Swaps in a minibinder against a winged helix-turn-helix regulator

The target is a winged helix-turn-helix transcriptional regulator from Bacillales.

Target sequence: MDKELVIELERIVREISVIVKRKGRDILNDFPITPPQFTALVWLQEEGDMTIGELSQKMYLACSTMTDLVDRMEKNDVVERVRDTRDRRVVRIHLLDKGVALIQDVMKARQAYLSEVMSHFSEDEIKEILKHLSLLHQEMNK

Starting binder: SSPLSGAARRRLRRLAKYLKKQVNYHLYLFDQTSDPNERIRTIQDFNSASYKLADGLNHDEQEIVYEAMDPFEEITAAR

Here is the predicted structure of the unmutated complex.
């Protein structure tokens, strides 16, 4: 592989990653949710009901910090605490409909941004970007 | 003129300097151990302290904190 191509590809990927992270956080400023709260909601959507301990491990947070986040999310009606039907000592965090809708609205805003960024590209150019990014993503996951 | 006041810019620079020191310290601790549990705890301590710090800050200040967390997010993103 050409060394100059690898240097440029590394730089462009690194810079795109920074832009996407910053924009994702900027988008959240229009919603009643902080970045860690949004991350927790996505975990609950993907994994189902989780304990504070499980969320803390997924998010790399102390349990006390995760409890504070969950308290605020519960106050905002995006999650609720529920007792496990098999063991009532176990409390799990359950994603509510308001939380699902919030995730959907944030994702729509992120998609709208990406559509605007690519608004000057032809459909064929977008398909080529999707094809090659998908191949890169698959290779990076091996 | 800048959209931020001179006092606001000074607060952001002080915050960025503080967070750079905190990042470097926790990266140092992370690199000093091979114990996976100690590594996880170092990340948990930094992330928890960072989110607690951000909790009372304005948008511009919060962005400084969240960007400082990127090195540890990169370490954990492989999971």

Nothing here has been measured: all structures and all effects on binding are a model's predictions.

1. Q: N24, in the binder's helix 1, has no lasting contact with the target. What does the swap N24D do?

A: Predicted affinity rises, and this mutant becomes the template, the best design so far and the basis for the next swap. D24 makes no lasting contact either, and the binder's T76 loses touch with target Y60. The contacts do not explain the gain.

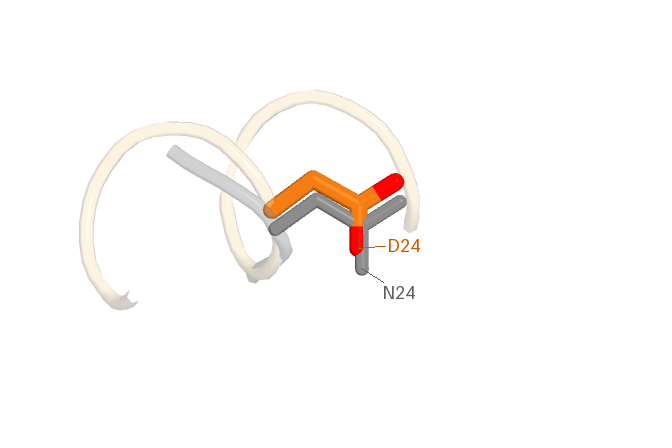
N24D, with no target residue near enough to draw; close-ups show the old side chain in gray, the new one in orange and target residues in blue. Dashes in these pictures mark polar contacts in a single prediction; the discussion ignores those that don't recur across predictions.

2. Q: The binder's Y51, in helix 2, rests against target P36 and L61. How does Y51V fare?

A: It raises predicted affinity and joins N24D in the template. V51 lies against target P36 and T65, while binder Y66 now reaches P36 and binder T76 returns to Y60. A compact nonpolar side chain probably fits here better than a large ring, letting its neighbours settle closer.

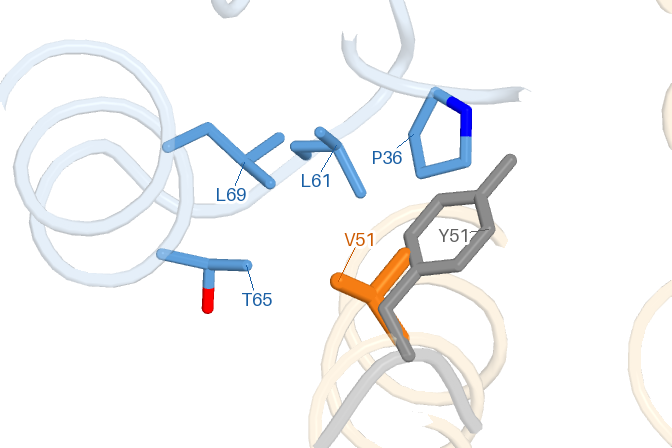
Y51V with target P36, L61, T65 and L69.

3. Q: Y18, in the binder's helix 1, has no steady partner on the target. What follows from Y18W?

A: Predicted affinity holds level, and the template is unchanged. W18 finds no partner either, so the larger ring presumably has nothing to offer the interface.

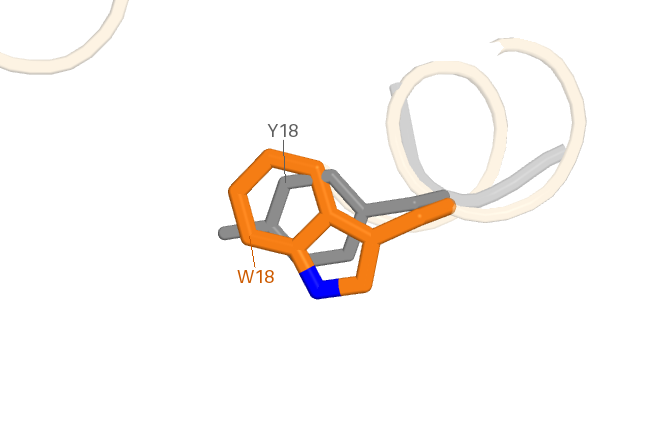
Y18W, with no target residue within drawing range.

4. Q: E67, in the binder's helix 3, forms a salt bridge with target R22. What happens when E67R reverses its charge?

A: There is little change in predicted affinity, so E67 stays. The bridge is gone, R67 only grazes target R25, and binder E63 no longer lies snugly against R25. The bridge seems to contribute little, as is common for charge pairs exposed to water.

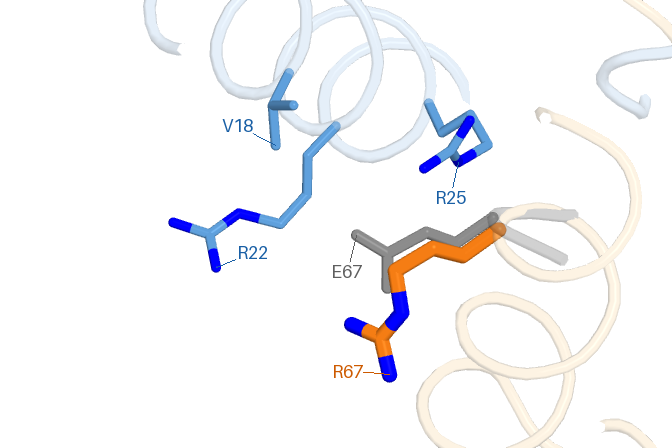
E67R with target V18, R22 and R25.

5. Q: The binder's Q44, in helix 2, lies against Y60 and L61 in a target loop. What is the effect of Q44H?

A: Predicted affinity falls, and the swap is dropped. H44 keeps both neighbours and adds a hydrogen bond to the backbone of L61, but binder I40 and T76 come away from Y60. The rigid ring may shift the binder against this loop, costing more than the new bond returns.

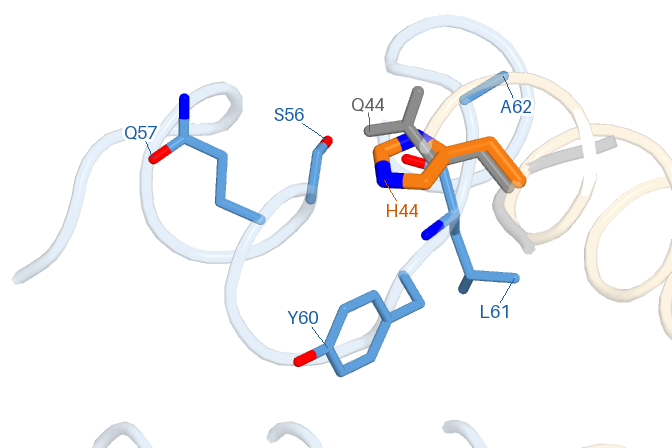
Q44H with target S56, Q57, Y60, L61 and A62.

6. Q: N47, in the binder's helix 2, hydrogen-bonds to the backbone of target Y60. How does N47Y compare with the template?

A: Its predicted affinity is lower, so N47 remains. Y47 leans on Y60 without making the backbone bond. Binder Q44 also loses target L61, binder S48 loses its hydrogen bond to target T65, and binder E63 sits less closely against target R25. Asparagine's short amide probably anchors the loop in a way that ring contact cannot replace.

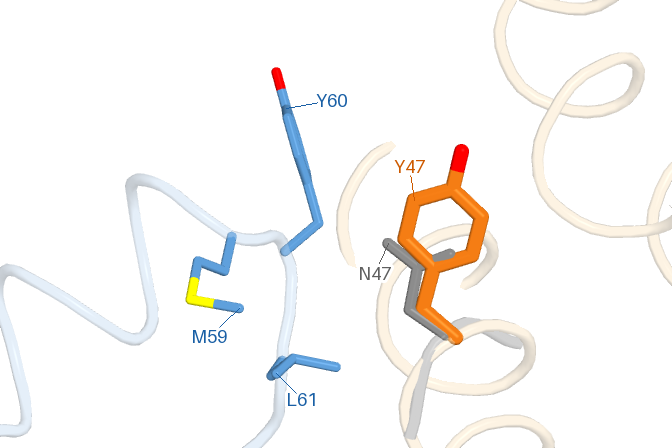
N47Y with target M59, Y60 and L61.

7. Q: The binder's V51 sits against target P36 and T65. What comes of V51Q?

A: Predicted affinity falls steeply, and the template keeps valine. Q51 touches the same residues, though binder T76 slips off target Y60. The likely cost is a longer, polar side chain placed against proline's hydrocarbon ring. Since valine also outdoes tyrosine, the site appears to prefer something both small and nonpolar.

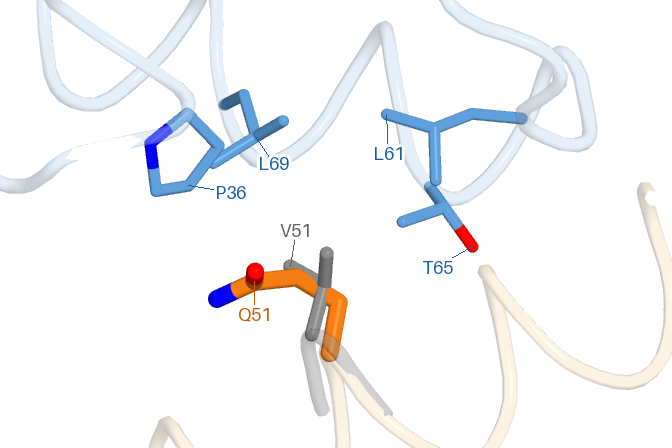
V51Q with target P36, L61, T65 and L69.

8. Q: The template still has Q44 against target Y60 and L61. What does Q44V do?

A: Predicted affinity rises, and Q44V enters the template alongside N24D and Y51V. V44 keeps Y60 and L61 and also meets target A62, although binder S48 gives up its hydrogen bond to target T65. A short, branched hydrocarbon seems to nestle into this largely nonpolar loop better than glutamine or histidine.

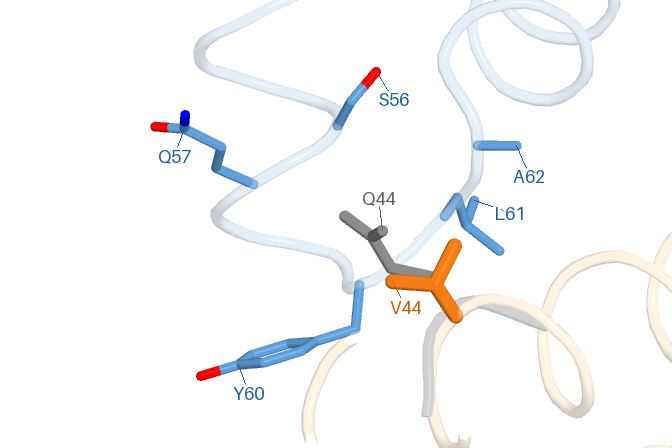
Q44V with target S56, Q57, Y60, L61 and A62.

9. Q: T76, late in the binder's helix 3, touches target Y60. Where does T76W leave the design?

A: With a fall in predicted affinity, so the swap is set aside. W76 still touches Y60 but gains no new partner, and binder E63 loosens against target R25. The bulky ring may nudge helix 3 out of place, though the contacts give only a weak clue.

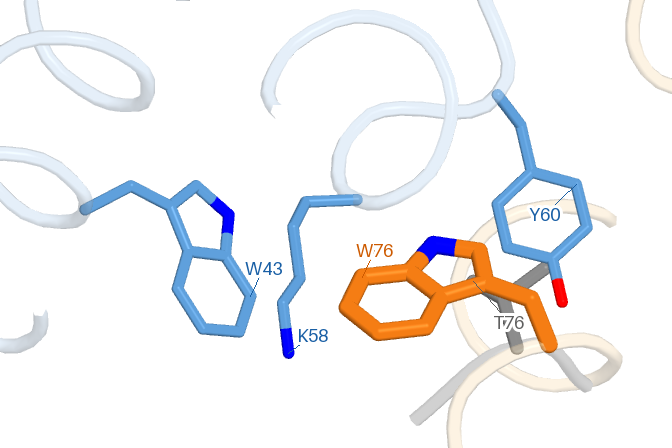
T76W with target W43, K58 and Y60.

10. Q: L4, in the loop at the start of the binder, makes no regular contact with the target. What does L4S bring?

A: The mutant is about even with the template in predicted affinity and is not carried forward. S4 also stays clear of the target, which probably explains why trading a greasy side chain for a polar one matters so little.

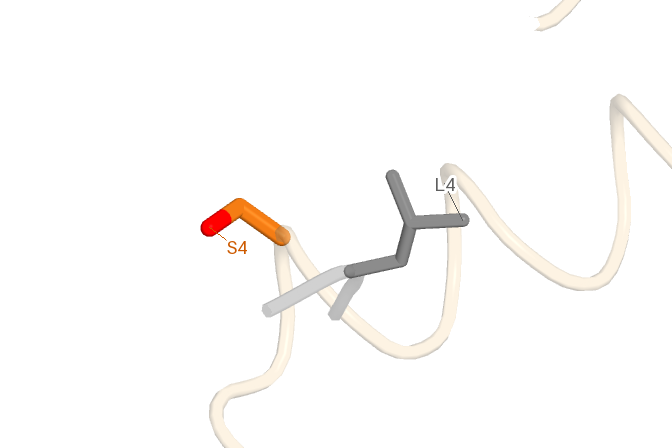
L4S, with the old binder laid onto the new pose and no target residue near enough to show.

11. Q: The binder's Y66, in helix 3, lies across target R25, P35 and P36. How does Y66W turn out?

A: Predicted affinity is essentially unchanged, and Y66 stays. W66 covers the same residues plus target T34, and binder V51 reaches target L69, but binder E63 comes near the like-charged target D26. Either aromatic ring seems able to cover the prolines, and the added contact may be offset by repulsion.

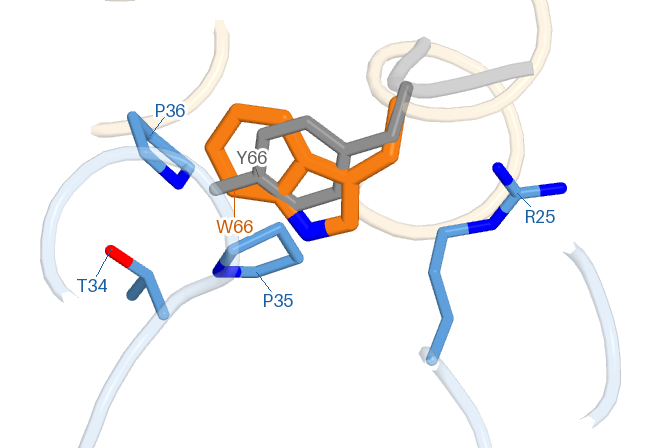
Y66W with target R25, T34, P35 and P36.

12. Q: S48, in the binder's helix 2, hydrogen-bonds to the backbone of target A62 and touches T65. What is the result of S48T?

A: Predicted affinity hardly moves, so the template keeps serine. T48 preserves the backbone bond and rests on A62 in place of T65, while binder V51 picks up target L61. Threonine retains the hydroxyl, and there appears to be room for its extra methyl group.

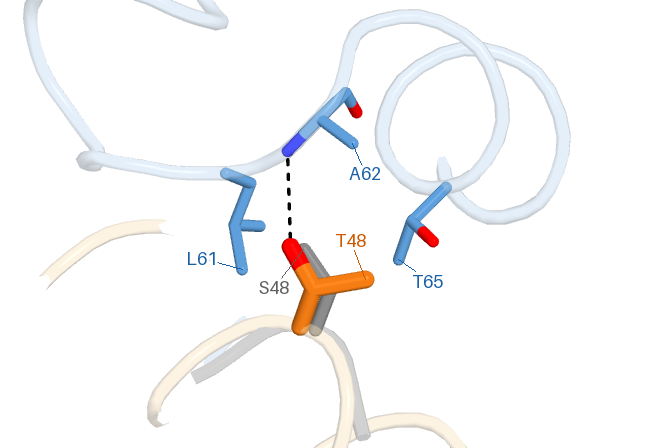
S48T with target L61, A62 and T65.

13. Q: The binder's V44 fits against target Y60, L61 and A62. What happens with V44Y?

A: The mutant suffers a large fall in predicted affinity and is discarded. Y44 retains Y60 and L61 but loses A62. Binder K52 now touches target T65, while binder I40 and T76 both leave Y60, as they do with histidine at 44. A ring here probably props the binder away from Y60.

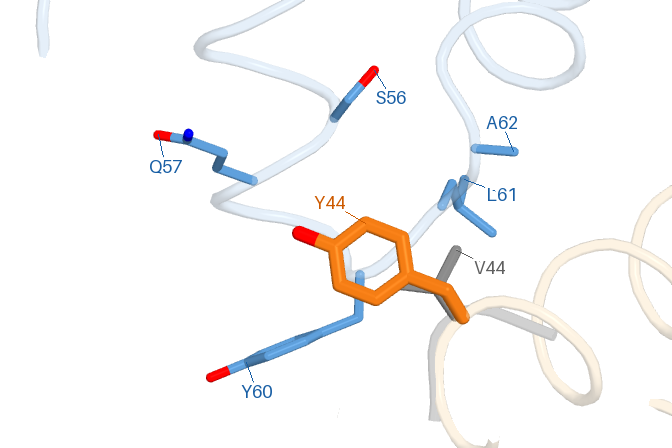
V44Y with target S56, Q57, Y60, L61 and A62.

14. Q: Binder S48 bonds to the backbone of target A62 and sits beside T65. How does S48Y do?

A: Predicted affinity falls sharply, and S48 is retained. The model cannot place this mutant on the target with confidence, so its contacts are unknown. Given that threonine is tolerated, tyrosine is probably too large for the space, with its hydroxyl too far out to make the same bond.

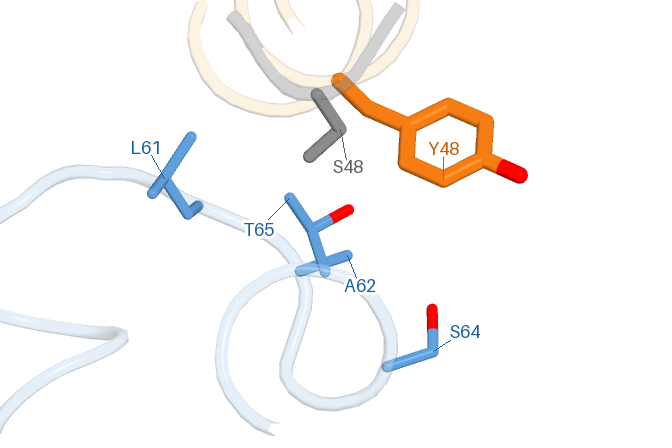
S48Y with target L61, A62, S64 and T65.

15. Q: The ring of binder Y66 covers target R25, P35 and P36. What does Y66P do to the design?

A: It brings a steep fall in predicted affinity, leaving the template as it is. No reliable bound arrangement emerges. Proline removes the broad surface that tyrosine and tryptophan both supply, and it lacks the backbone NH that a helix normally uses. Either could be responsible, and this mutant cannot separate them.

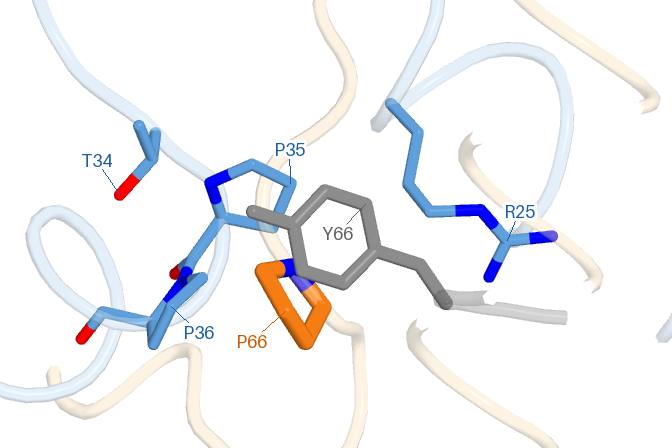
Y66P, laid onto the earlier design's pose, with target R25, T34, P35 and P36.

16. Q: Binder E67 pairs with the positive charge of target R22. What follows from the small, neutral swap E67S?

A: Predicted affinity stays about where it is, and E67 is kept. S67 just brushes target R25. Binder E63 takes up a salt bridge with R22 while easing away from R25. That may compensate, though E67R already suggests the original bridge is dispensable.

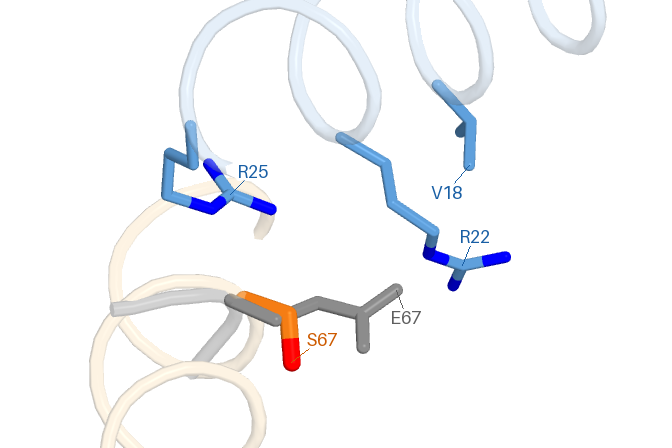
E67S with target V18, R22 and R25.

17. Q: The amide of binder N47 bonds to the backbone of target Y60. What is the effect of N47I?

A: Predicted affinity falls, and the swap is not adopted. I47 touches target L61 but has no polar group to make the bond. Binder V51 and K52 gain target L61 and T65 respectively, yet binder I40 and T76 lose Y60, and binder E63 loosens from target R25 and nears the like-charged D26. Both replacements for N47 lose the backbone bond, which suggests that it helps position the binder.

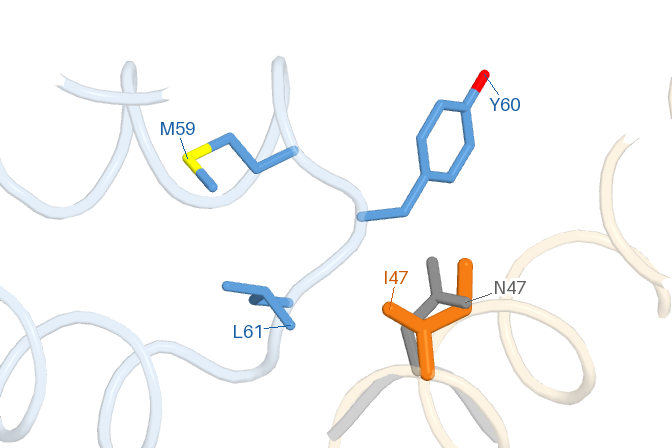
N47I with target M59, Y60 and L61.

18. Q: D55, toward the end of the binder's helix 2, lies against target R72 and forms a salt bridge with it. How does D55P fare?

A: Predicted affinity is much the same, and the template keeps D55. P55 scarcely reaches R72, but binder V51 gains target L61 and L69, and binder K52 meets target T65. These contacts may make up for the lost bridge, and proline is perhaps less disruptive this close to the helix's end.

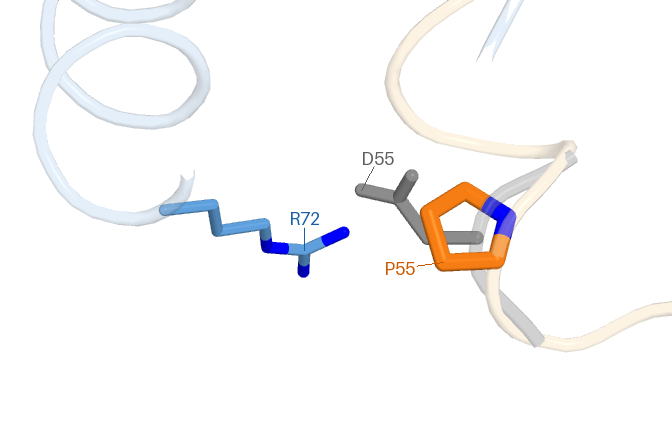
D55P with target R72.

19. Q: Binder E67 still holds its salt bridge with target R22. What comes of E67K?

A: A fall in predicted affinity, so E67 remains. K67 only skims target R25. Binder K52 gains target T65, binder T76 loses target Y60, and binder E63 approaches the like-charged target D26. Arginine and serine also give up the bridge without a predicted penalty, and arginine is positive too, so neither the lost bridge nor the charge alone explains this result. The contacts leave the cause unclear.

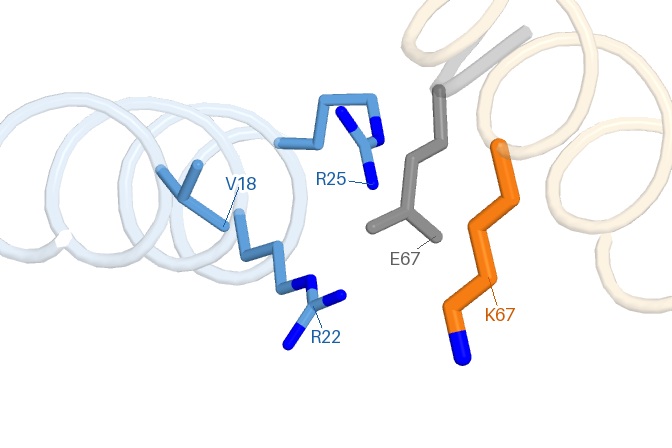
E67K with target V18, R22 and R25.

The best design overall is the mutant from trial 8, carrying N24D, Q44V and Y51V. Its predicted affinity is far above that of the starting binder, and its interface is modelled with confidence.

Final binder: SSPLSGAARRRLRRLAKYLKKQVDYHLYLFDQTSDPNERIRTIVDFNSASVKLADGLNHDEQEIVYEAMDPFEEITAAR

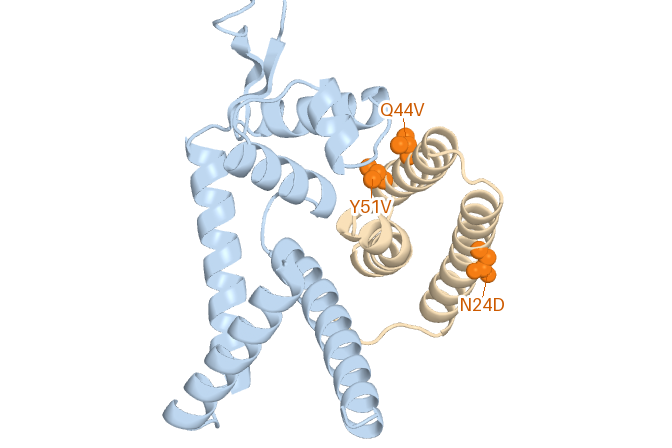
The whole final complex, with the target in pale blue, the binder in pale orange and the side chains that differ from the start as orange spheres.

What does this target want from a binder? The predictions favor a close fit of binder helix 2 against the target's Y60–A62 loop and nearby P36 and T65. Binder positions 44 and 51 do best with valine, which is small and nonpolar. Position 47 favors asparagine, bonded to the backbone of Y60, and position 48 a small hydroxyl side chain, serine or threonine, bonded to the backbone of A62. Binder I40, I43 and T76 surround Y60, though the isoleucines are untested. On helix 3, position 66 favors an aromatic ring over target R25, P35 and P36.

The modelled interface also has polar links: binder E63 and D70 to target R25, E74 to K21, and H59 to N29, none of them tested by a swap. The salt bridges from binder D55 and E67 can each be given up with little predicted cost. Away from the interface, aspartate is favored over asparagine at binder position 24 for reasons the contacts do not reveal.

The predictions argue against rings at binder positions 44, 47, 48 and 51, and against isoleucine at 47, glutamine at 51, proline at 66, lysine at 67 and tryptophan at 76. In the closely fitted core, they favor compact side chains that preserve the hydrogen bonds to the target's backbone.